# Mutating a nanobody against MJ0123

The target was MJ0123, an uncharacterized protein from Methanocaldococcus jannaschii, and the sequence used may cover just one domain. The site combined a helical surface of hydrophobic and acidic side chains with a neighboring lysine-bearing loop.

Target sequence: MKINENKKDIKDIVNEILISLNINESINIEIKPMKQKIASFSFKTKTLRLNKYVVENFDEELLHYIILHELIHFKIKSINHGIKFENELRNYFSKNECDEIELKIIQKLI

Starting nanobody: DVQLVESGGGLVQAGGSLRLSCAASGFTISSYIMYWGRQAPGKGREWVSGILSSSGETAYASSVKGRFTISRDNAKNTLYLQMNNLKPEDTALYYCARGGSVFENFDGLDYWGQGTQVTVSS

This is the structural model for those sequences.
Amino acid sequence: MKINENKKDIKDIVNEILISLNINESINIEIKPMKQKIASFSFKTKTLRLNKYVVENFDEELLHYIILHELIHFKIKSINHGIKFENELRNYFSKNECDEIELKIIQKLI
Amino acid sequence: DVQLVESGGGLVQAGGSLRLSCAASGFTISSYIMYWGRQAPGKGREWVSGILSSSGETAYASSVKGRFTISRDNAKNTLYLQMNNLKPEDTALYYCARGGSVFENFDGLDYWGQGTQVTVSS
Repeated sequence: MKINENKKDIKDIVNEILISLNINESINIEIKPMKQKIASFSFKTKTLRLNKYVVENFDEELLHYIILHELIHFKIKSINHGIKFENELRNYFSKNECDEIELKIIQKLI
Repeated sequence: DVQLVESGGGLVQAGGSLRLSCAASGFTISSYIMYWGRQAPGKGREWVSGILSSSGETAYASSVKGRFTISRDNAKNTLYLQMNNLKPEDTALYYCARGGSVFENFDGLDYWGQGTQVTVSS
């Protein structure tokens, strides 16, 4: 029996998304307990921060979506969820697909 | 001034039906994922059902599928939960909630109501 062969390291997921978004800058990755958020990105330190519970308990589909969301903010240099953010996100997911994924996230957090 | 106000709970015998309503104000319900959750005494919150903003597609927890139906009336800005064939295990405080950004509030929903009690006697 193959153990966990379909599981990717979190750094591999991050690198794939950086490449897909055409981001050539290096970033820091932190995985730690977080009370208020599933993820965050600090522009000042170029740090992607991921909730330890989320990294340990969510599957690759949900992790990909969460990381993509944060790295789109880095790509567009904005915290806003306006048209630039939406245009980038729609290159990857339809509105319905986003709704479905976010519902799965809510289900796992409750 | 977002508000969600649940109503329609009560005491009902097993096998019975109830219809819950959630009146929303301060926002348009069709623009958000809306859902029902419940919390039994001494237990954590449990997701019950959701309705997607864009497609209007519905989803259900396995424990209620086939018995519960979520719907919305966009003209009245109201969310509903039709509960049929109720079981004692369905006894809980039922609350509606607006799906917020999962990136803003890990521990919470964007907004939720005070809830309406459903008690199913055997």

Numbering runs sequentially along each chain, without an antibody scheme. Initially, the binder's CDR2 lay against the target around Asp99 and Leu103, while CDR3 reached Ile105, Ile106, the helix carrying Tyr65 and His69, and the loop from Lys35 to Ile38.

Each step was made on the running best and compared with it. All structures and effects here are computed predictions, untested by experiment.

## Step 1: L109I

L109I in CDR3 was predicted to be slightly advantageous and was carried forward. The binder's leucine had only grazed target Ile106 and Ile110, and isoleucine made no consistent contact. Binder Trp47 also lost its packing against target Leu103, so the contacts did not explain the gain.

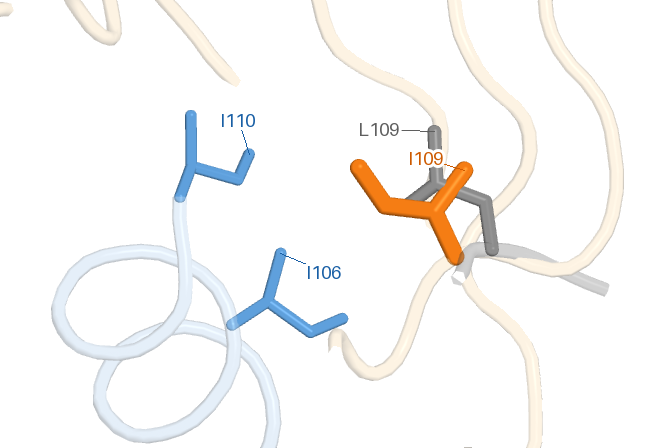
L109I, with the old side chain in gray, the new one in orange, and target Ile106 and Ile110 in blue. These views use one predicted model apiece and draw its polar contacts as dashes; the discussion ignores those that don't recur across predictions.

## Step 2: V102L

With V102L in CDR3, predicted binding was reduced. Valine had rested against target Ile38, Ile105 and Ile106, whereas the leucine variant could not be placed reliably. Both residues are hydrophobic, which suggests that valine's compact shape mattered.

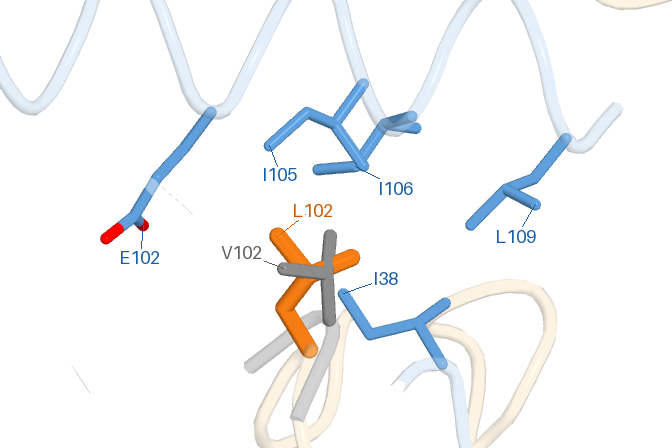
V102L among target Ile38, Glu102, Ile105, Ile106 and Leu109.

## Step 3: S54D

S54D in CDR2 left predicted binding essentially unchanged and was not kept. Serine had hydrogen-bonded to target Asn96 and Asp99. Aspartate preserved packing against target Lys95 but lost those bonds and put a negative charge beside Asp99. New contacts elsewhere, including a hydrogen bond from binder Ser55 to target Asn96, may have compensated.

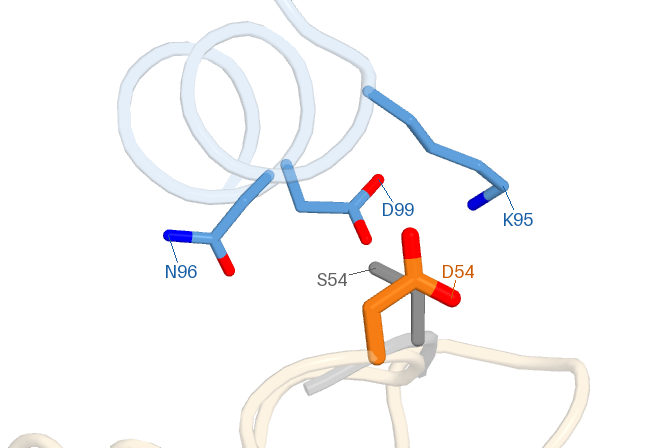
S54D beside target Lys95, Asn96 and Asp99.

## Step 4: E57L

The CDR2 mutation E57L was disfavored by the calculation. Glutamate had sat near target Glu100, so replacing it might have eased repulsion, but the variant had no dependable binding arrangement. Removing that charge was apparently not enough in this background.

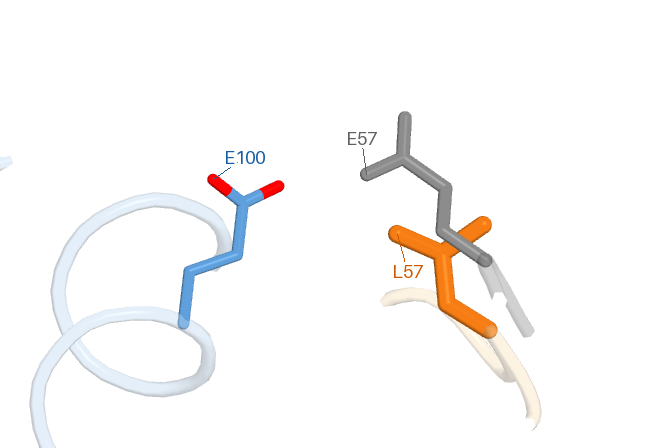
E57L with target Glu100.

## Step 5: E104S

E104S in CDR3 was predicted to be tolerated, with no clear gain, and the running best stood. Glutamate had brushed target Gln36 and Lys37; in a shifted complex, serine brushed His69, Glu70, His73 and His81. Neither residue engaged firmly, and contacts gained and lost elsewhere may have balanced out.

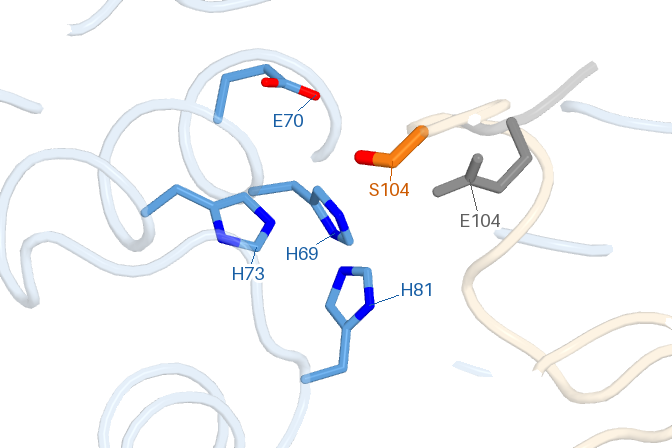
E104S near target His69, Glu70, His73 and His81.

## Step 6: S53P, E57L and N105L

Combining S53P and E57L in CDR2 with N105L in CDR3 greatly improved predicted binding, and this design became the running best.

The binder shifted on the target. Its Asn105 had hardly reached target Gln36, but Leu105 nestled against Lys35, Gln36, Lys37, Ile38 and Leu109, with a hydrogen bond between its backbone and that of Gln36. Leucine suits such a surface, since even lysines offer hydrocarbon stems to pack against.

Binder Leu57 exchanged the like-charge pairing with target Glu100 for packing against Asp99 and Leu103. Binder Pro53 gave up serine's hydrogen bond to target Asp99 and made no lasting contact, though it may have stiffened CDR2. Binder Ala59 and the Tyr60 backbone also engaged target Gln107. This step alone could not divide the credit among the mutations.

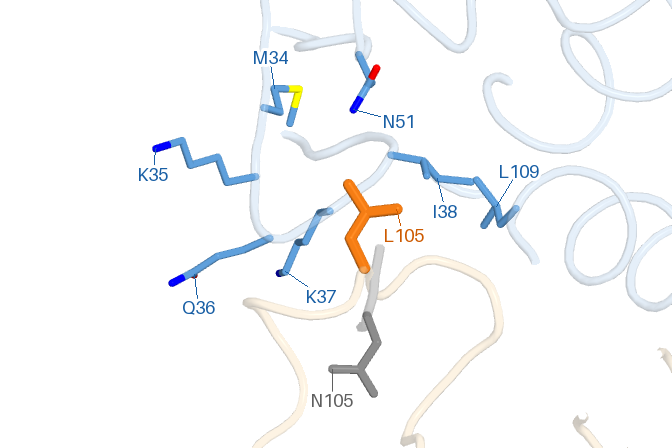
N105L with target Met34 through Ile38, Asn51 and Leu109.

## Step 7: G50Y, A59H and V102Y

G50Y and A59H in CDR2, together with V102Y in CDR3, were predicted to be very damaging. Binder Gly50 had skimmed target Ile110, Ala59 had met target Gln107, and Val102 had lain against target Glu102, Ile105 and Ile106. No reliable complex emerged. Rings replacing small residues plausibly crowded the interface, though no one mutation could be blamed.

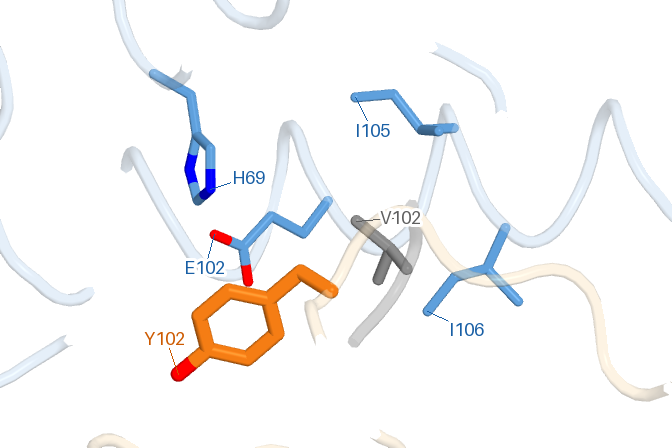
V102Y with target His69, Glu102, Ile105 and Ile106.

## Step 8: F106P

Predicted binding was about the same after F106P in CDR3, which was not adopted. Binder Phe106 had originally covered the target loop, but Leu105 now held that spot and the ring had no regular partner, perhaps making it dispensable. Proline touched target Leu109, while binder Val102 and Asp107 lost their respective contacts with target Ile105 and Lys35.

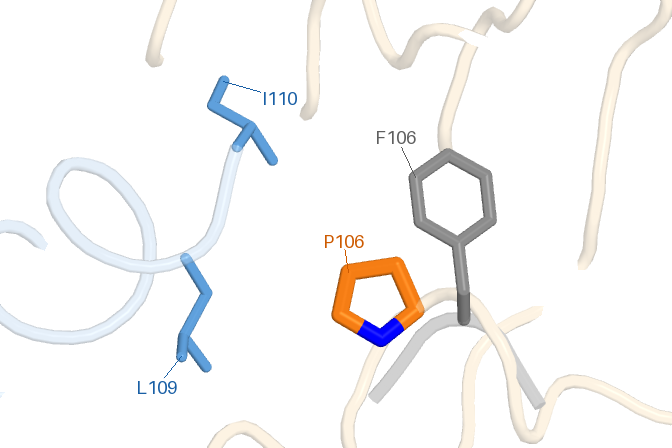
F106P beside target Leu109 and Ile110.

## Step 9: F103G

The CDR3 variant F103G was predicted to bind far worse. Phenylalanine had packed against target Ile38, Tyr65, Ile66 and His69, with a backbone hydrogen bond to Ile38. Glycine's backbone instead bonded to target His69 and His81 as the binder moved, and neighboring Val102 lost its packing. The ring probably anchored CDR3 in this largely hydrophobic patch.

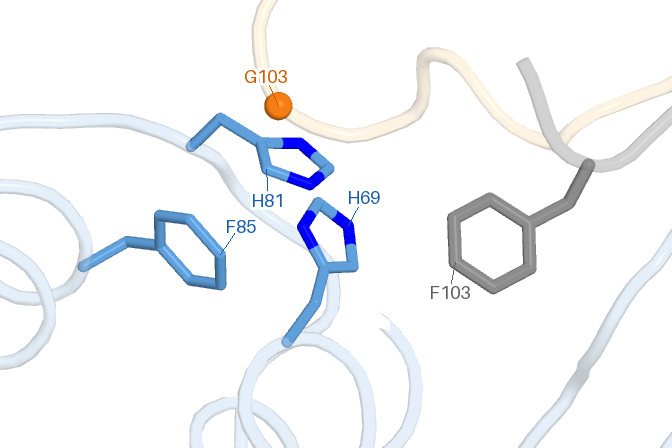
F103G with target His69, His81 and Phe85, the old binder laid onto the new pose.

## Step 10: L57V

L57V in CDR2 sharply reduced predicted binding. Leucine had reached target Asp99 and Leu103, while valine held no stable contact. The binder repositioned, and its Ala59 and Tyr60 let go of target Gln107. Valine is shorter and branches nearer the backbone, so it may have been unable to span the gap.

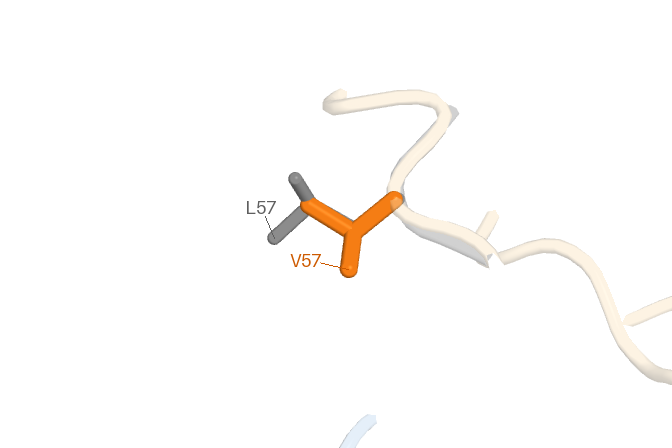
L57V, with the old binder overlaid on the new pose and no target residue close enough to draw.

## Step 11: I33V

I33V in CDR1 was slightly favored by the calculation and joined the running best. Isoleucine had packed against target Ile106, which valine, one carbon smaller, only grazed. The trim may have let nearby residues settle more comfortably, but the contacts offered no clear explanation.

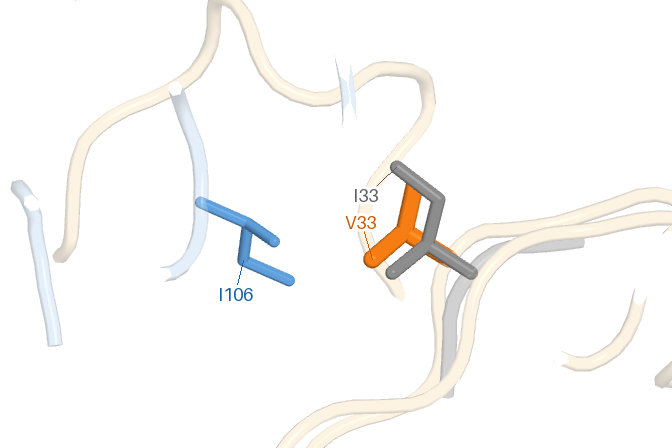
I33V next to target Ile106.

## Step 12: V102K

V102K in CDR3 was predicted to be severely damaging. Valine had sat against target Glu102 and Ile105. Lysine formed a salt bridge with target Glu86 in a displaced complex, where binder Phe103 lost both its packing and its backbone bond to target Ile38. A long, charged side chain seemed a poor fit for valine's place, and the salt bridge did not make up the loss.

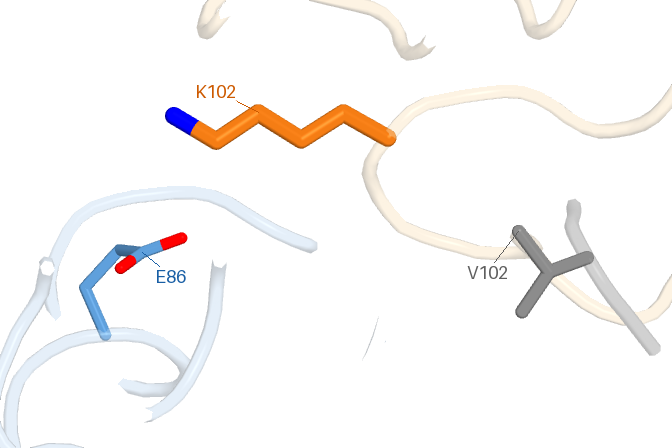
V102K with target Glu86, the old binder superimposed on the new pose.

## Step 13: L57D, F103G and L105M

L57D in CDR2 plus F103G and L105M in CDR3 gave a design predicted to bind much worse. The original residues had covered target Asp99 and Leu103, the Tyr65 patch and the loop, respectively, and the variant had no trustworthy placement. F103G had been very costly alone, and aspartate near target Asp99 could have added repulsion. Methionine's effect could not be separated.

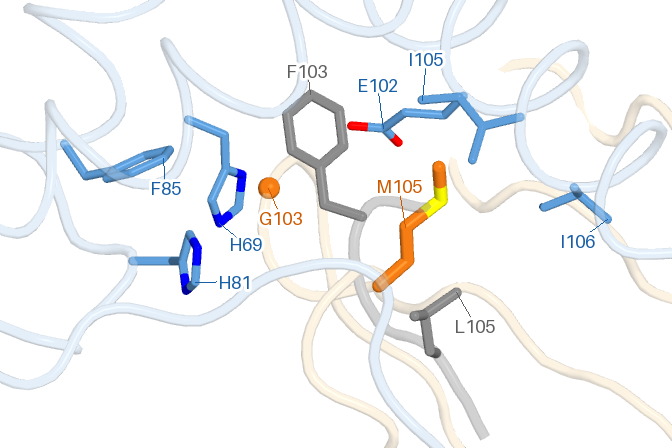
F103G and L105M with target His69, His81, Phe85, Glu102, Ile105 and Ile106, the old binder laid onto the new pose.

## Step 14: V33I, G100P and I109L

V33I in CDR1 with G100P and I109L in CDR3 was strongly disfavored by the calculation. These positions had made little or no contact, and the new complex was too uncertain to interpret. Two mutations undid slight earlier gains, while proline may have distorted CDR3 by restricting a flexible glycine position, a possibility not tested alone.

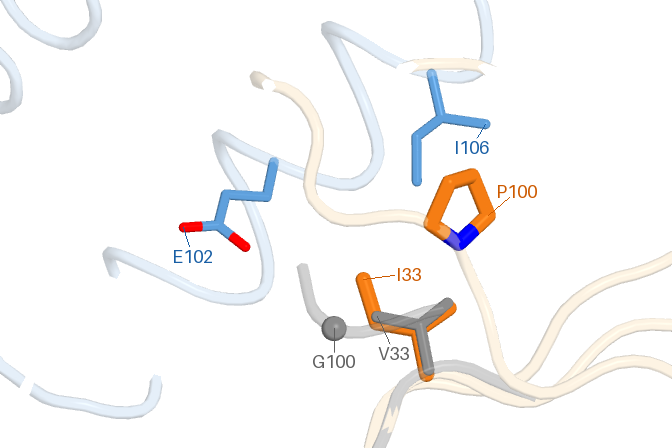
V33I and G100P with target Glu102 and Ile106, the old binder overlaid on the new pose.

## Step 15: L57Y, F103T and L105E

Predicted binding was greatly reduced by L57Y in CDR2 with F103T and L105E in CDR3. No convincing complex remained. Threonine probably could not fill the ring's place at target Tyr65 and Ile66, glutamate brought charge where leucine had met target Ile38, and tyrosine added bulk by target Leu103. Any of these could have contributed.

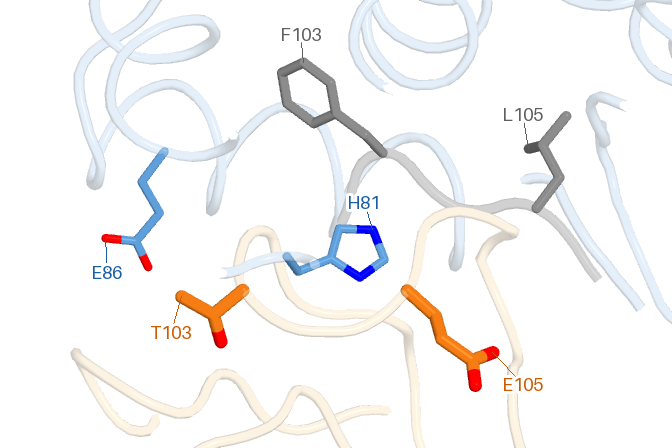
F103T and L105E with target His81 and Glu86, the old binder superimposed on the new pose.

## Step 16: T58N

T58N in CDR2 was predicted to be tolerated but brought no advantage, so threonine stayed. Both residues only skimmed target Leu103, consistent with a peripheral position. Small exchanges occurred elsewhere, such as binder Leu52 replacing Ser55 against target Asp99.

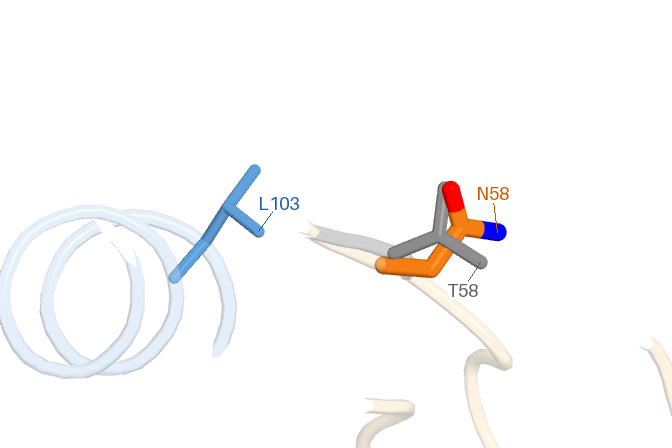
T58N near target Leu103.

## Step 17: G50W, S55R and A59L

The CDR2 combination G50W, S55R and A59L was predicted to be highly damaging. Glycine had lain near target Ile106 and Ile110, serine against Asp99, and alanine against Gln107. With all three enlarged, the binder could not be positioned with confidence. Crowding was a plausible cause, whatever attraction arginine might have had for target Asp99.

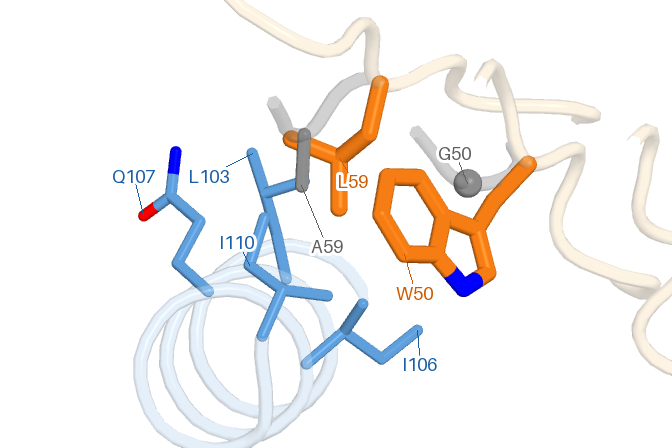
A59L and G50W with target Leu103, Ile106, Gln107 and Ile110.

## Step 18: P53S

The CDR2 reversion P53S was predicted to bind worse, so proline was retained. Neither residue contacted the target consistently, and binder Ser54 even gained a hydrogen bond to target Lys95. This isolated a contribution from proline, most likely through the shape or rigidity of the loop.

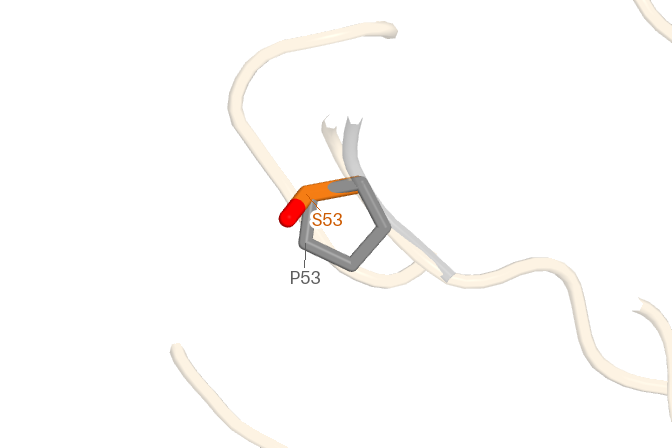
P53S, with no target residue near enough to draw.

## The resulting design

The overall best came from step 11 and carried I33V, S53P, E57L, N105L and L109I. It was predicted to bind far better than the start, with a confidently modelled interface.

Final nanobody: DVQLVESGGGLVQAGGSLRLSCAASGFTISSYVMYWGRQAPGKGREWVSGILPSSGLTAYASSVKGRFTISRDNAKNTLYLQMNNLKPEDTALYYCARGGSVFELFDGIDYWGQGTQVTVSS

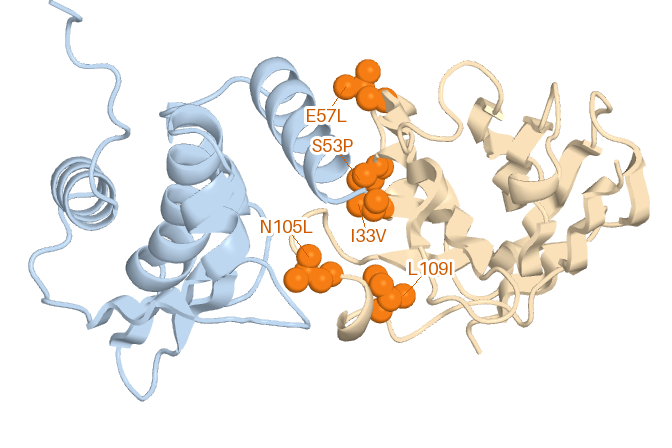
The final complex, with the target in pale blue, the binder in pale orange, and side chains that differ from the start as orange spheres.

## What this target wants from a binder

The predictions favored well-fitted hydrophobic side chains in CDR3: a compact Val102 against target Glu102 and Ile105, an aromatic Phe103 against target Ile38, Tyr65, Ile66 and His69, and Leu105 along the target loop. The latter two also hydrogen-bonded to that loop's backbone, although Leu105 was never assessed alone.

In CDR2, they favored Pro53 and a leucine at binder position 57 reaching target Asp99 and Leu103. That leucine depended on context, since it was disfavored when introduced without S53P and N105L. Binder Tyr35, Trp47, Leu52, Ala59 and Tyr60 completed the contact along the target helix from Glu102 to Ile110.

The calculations argued against removing the ring at binder position 103, shortening Leu57, lengthening or charging Val102, and making combinations that put bulky residues at positions 50 and 59. Binder positions 54, 58, 104 and 106 each tolerated the one substitution tried, without a predicted gain.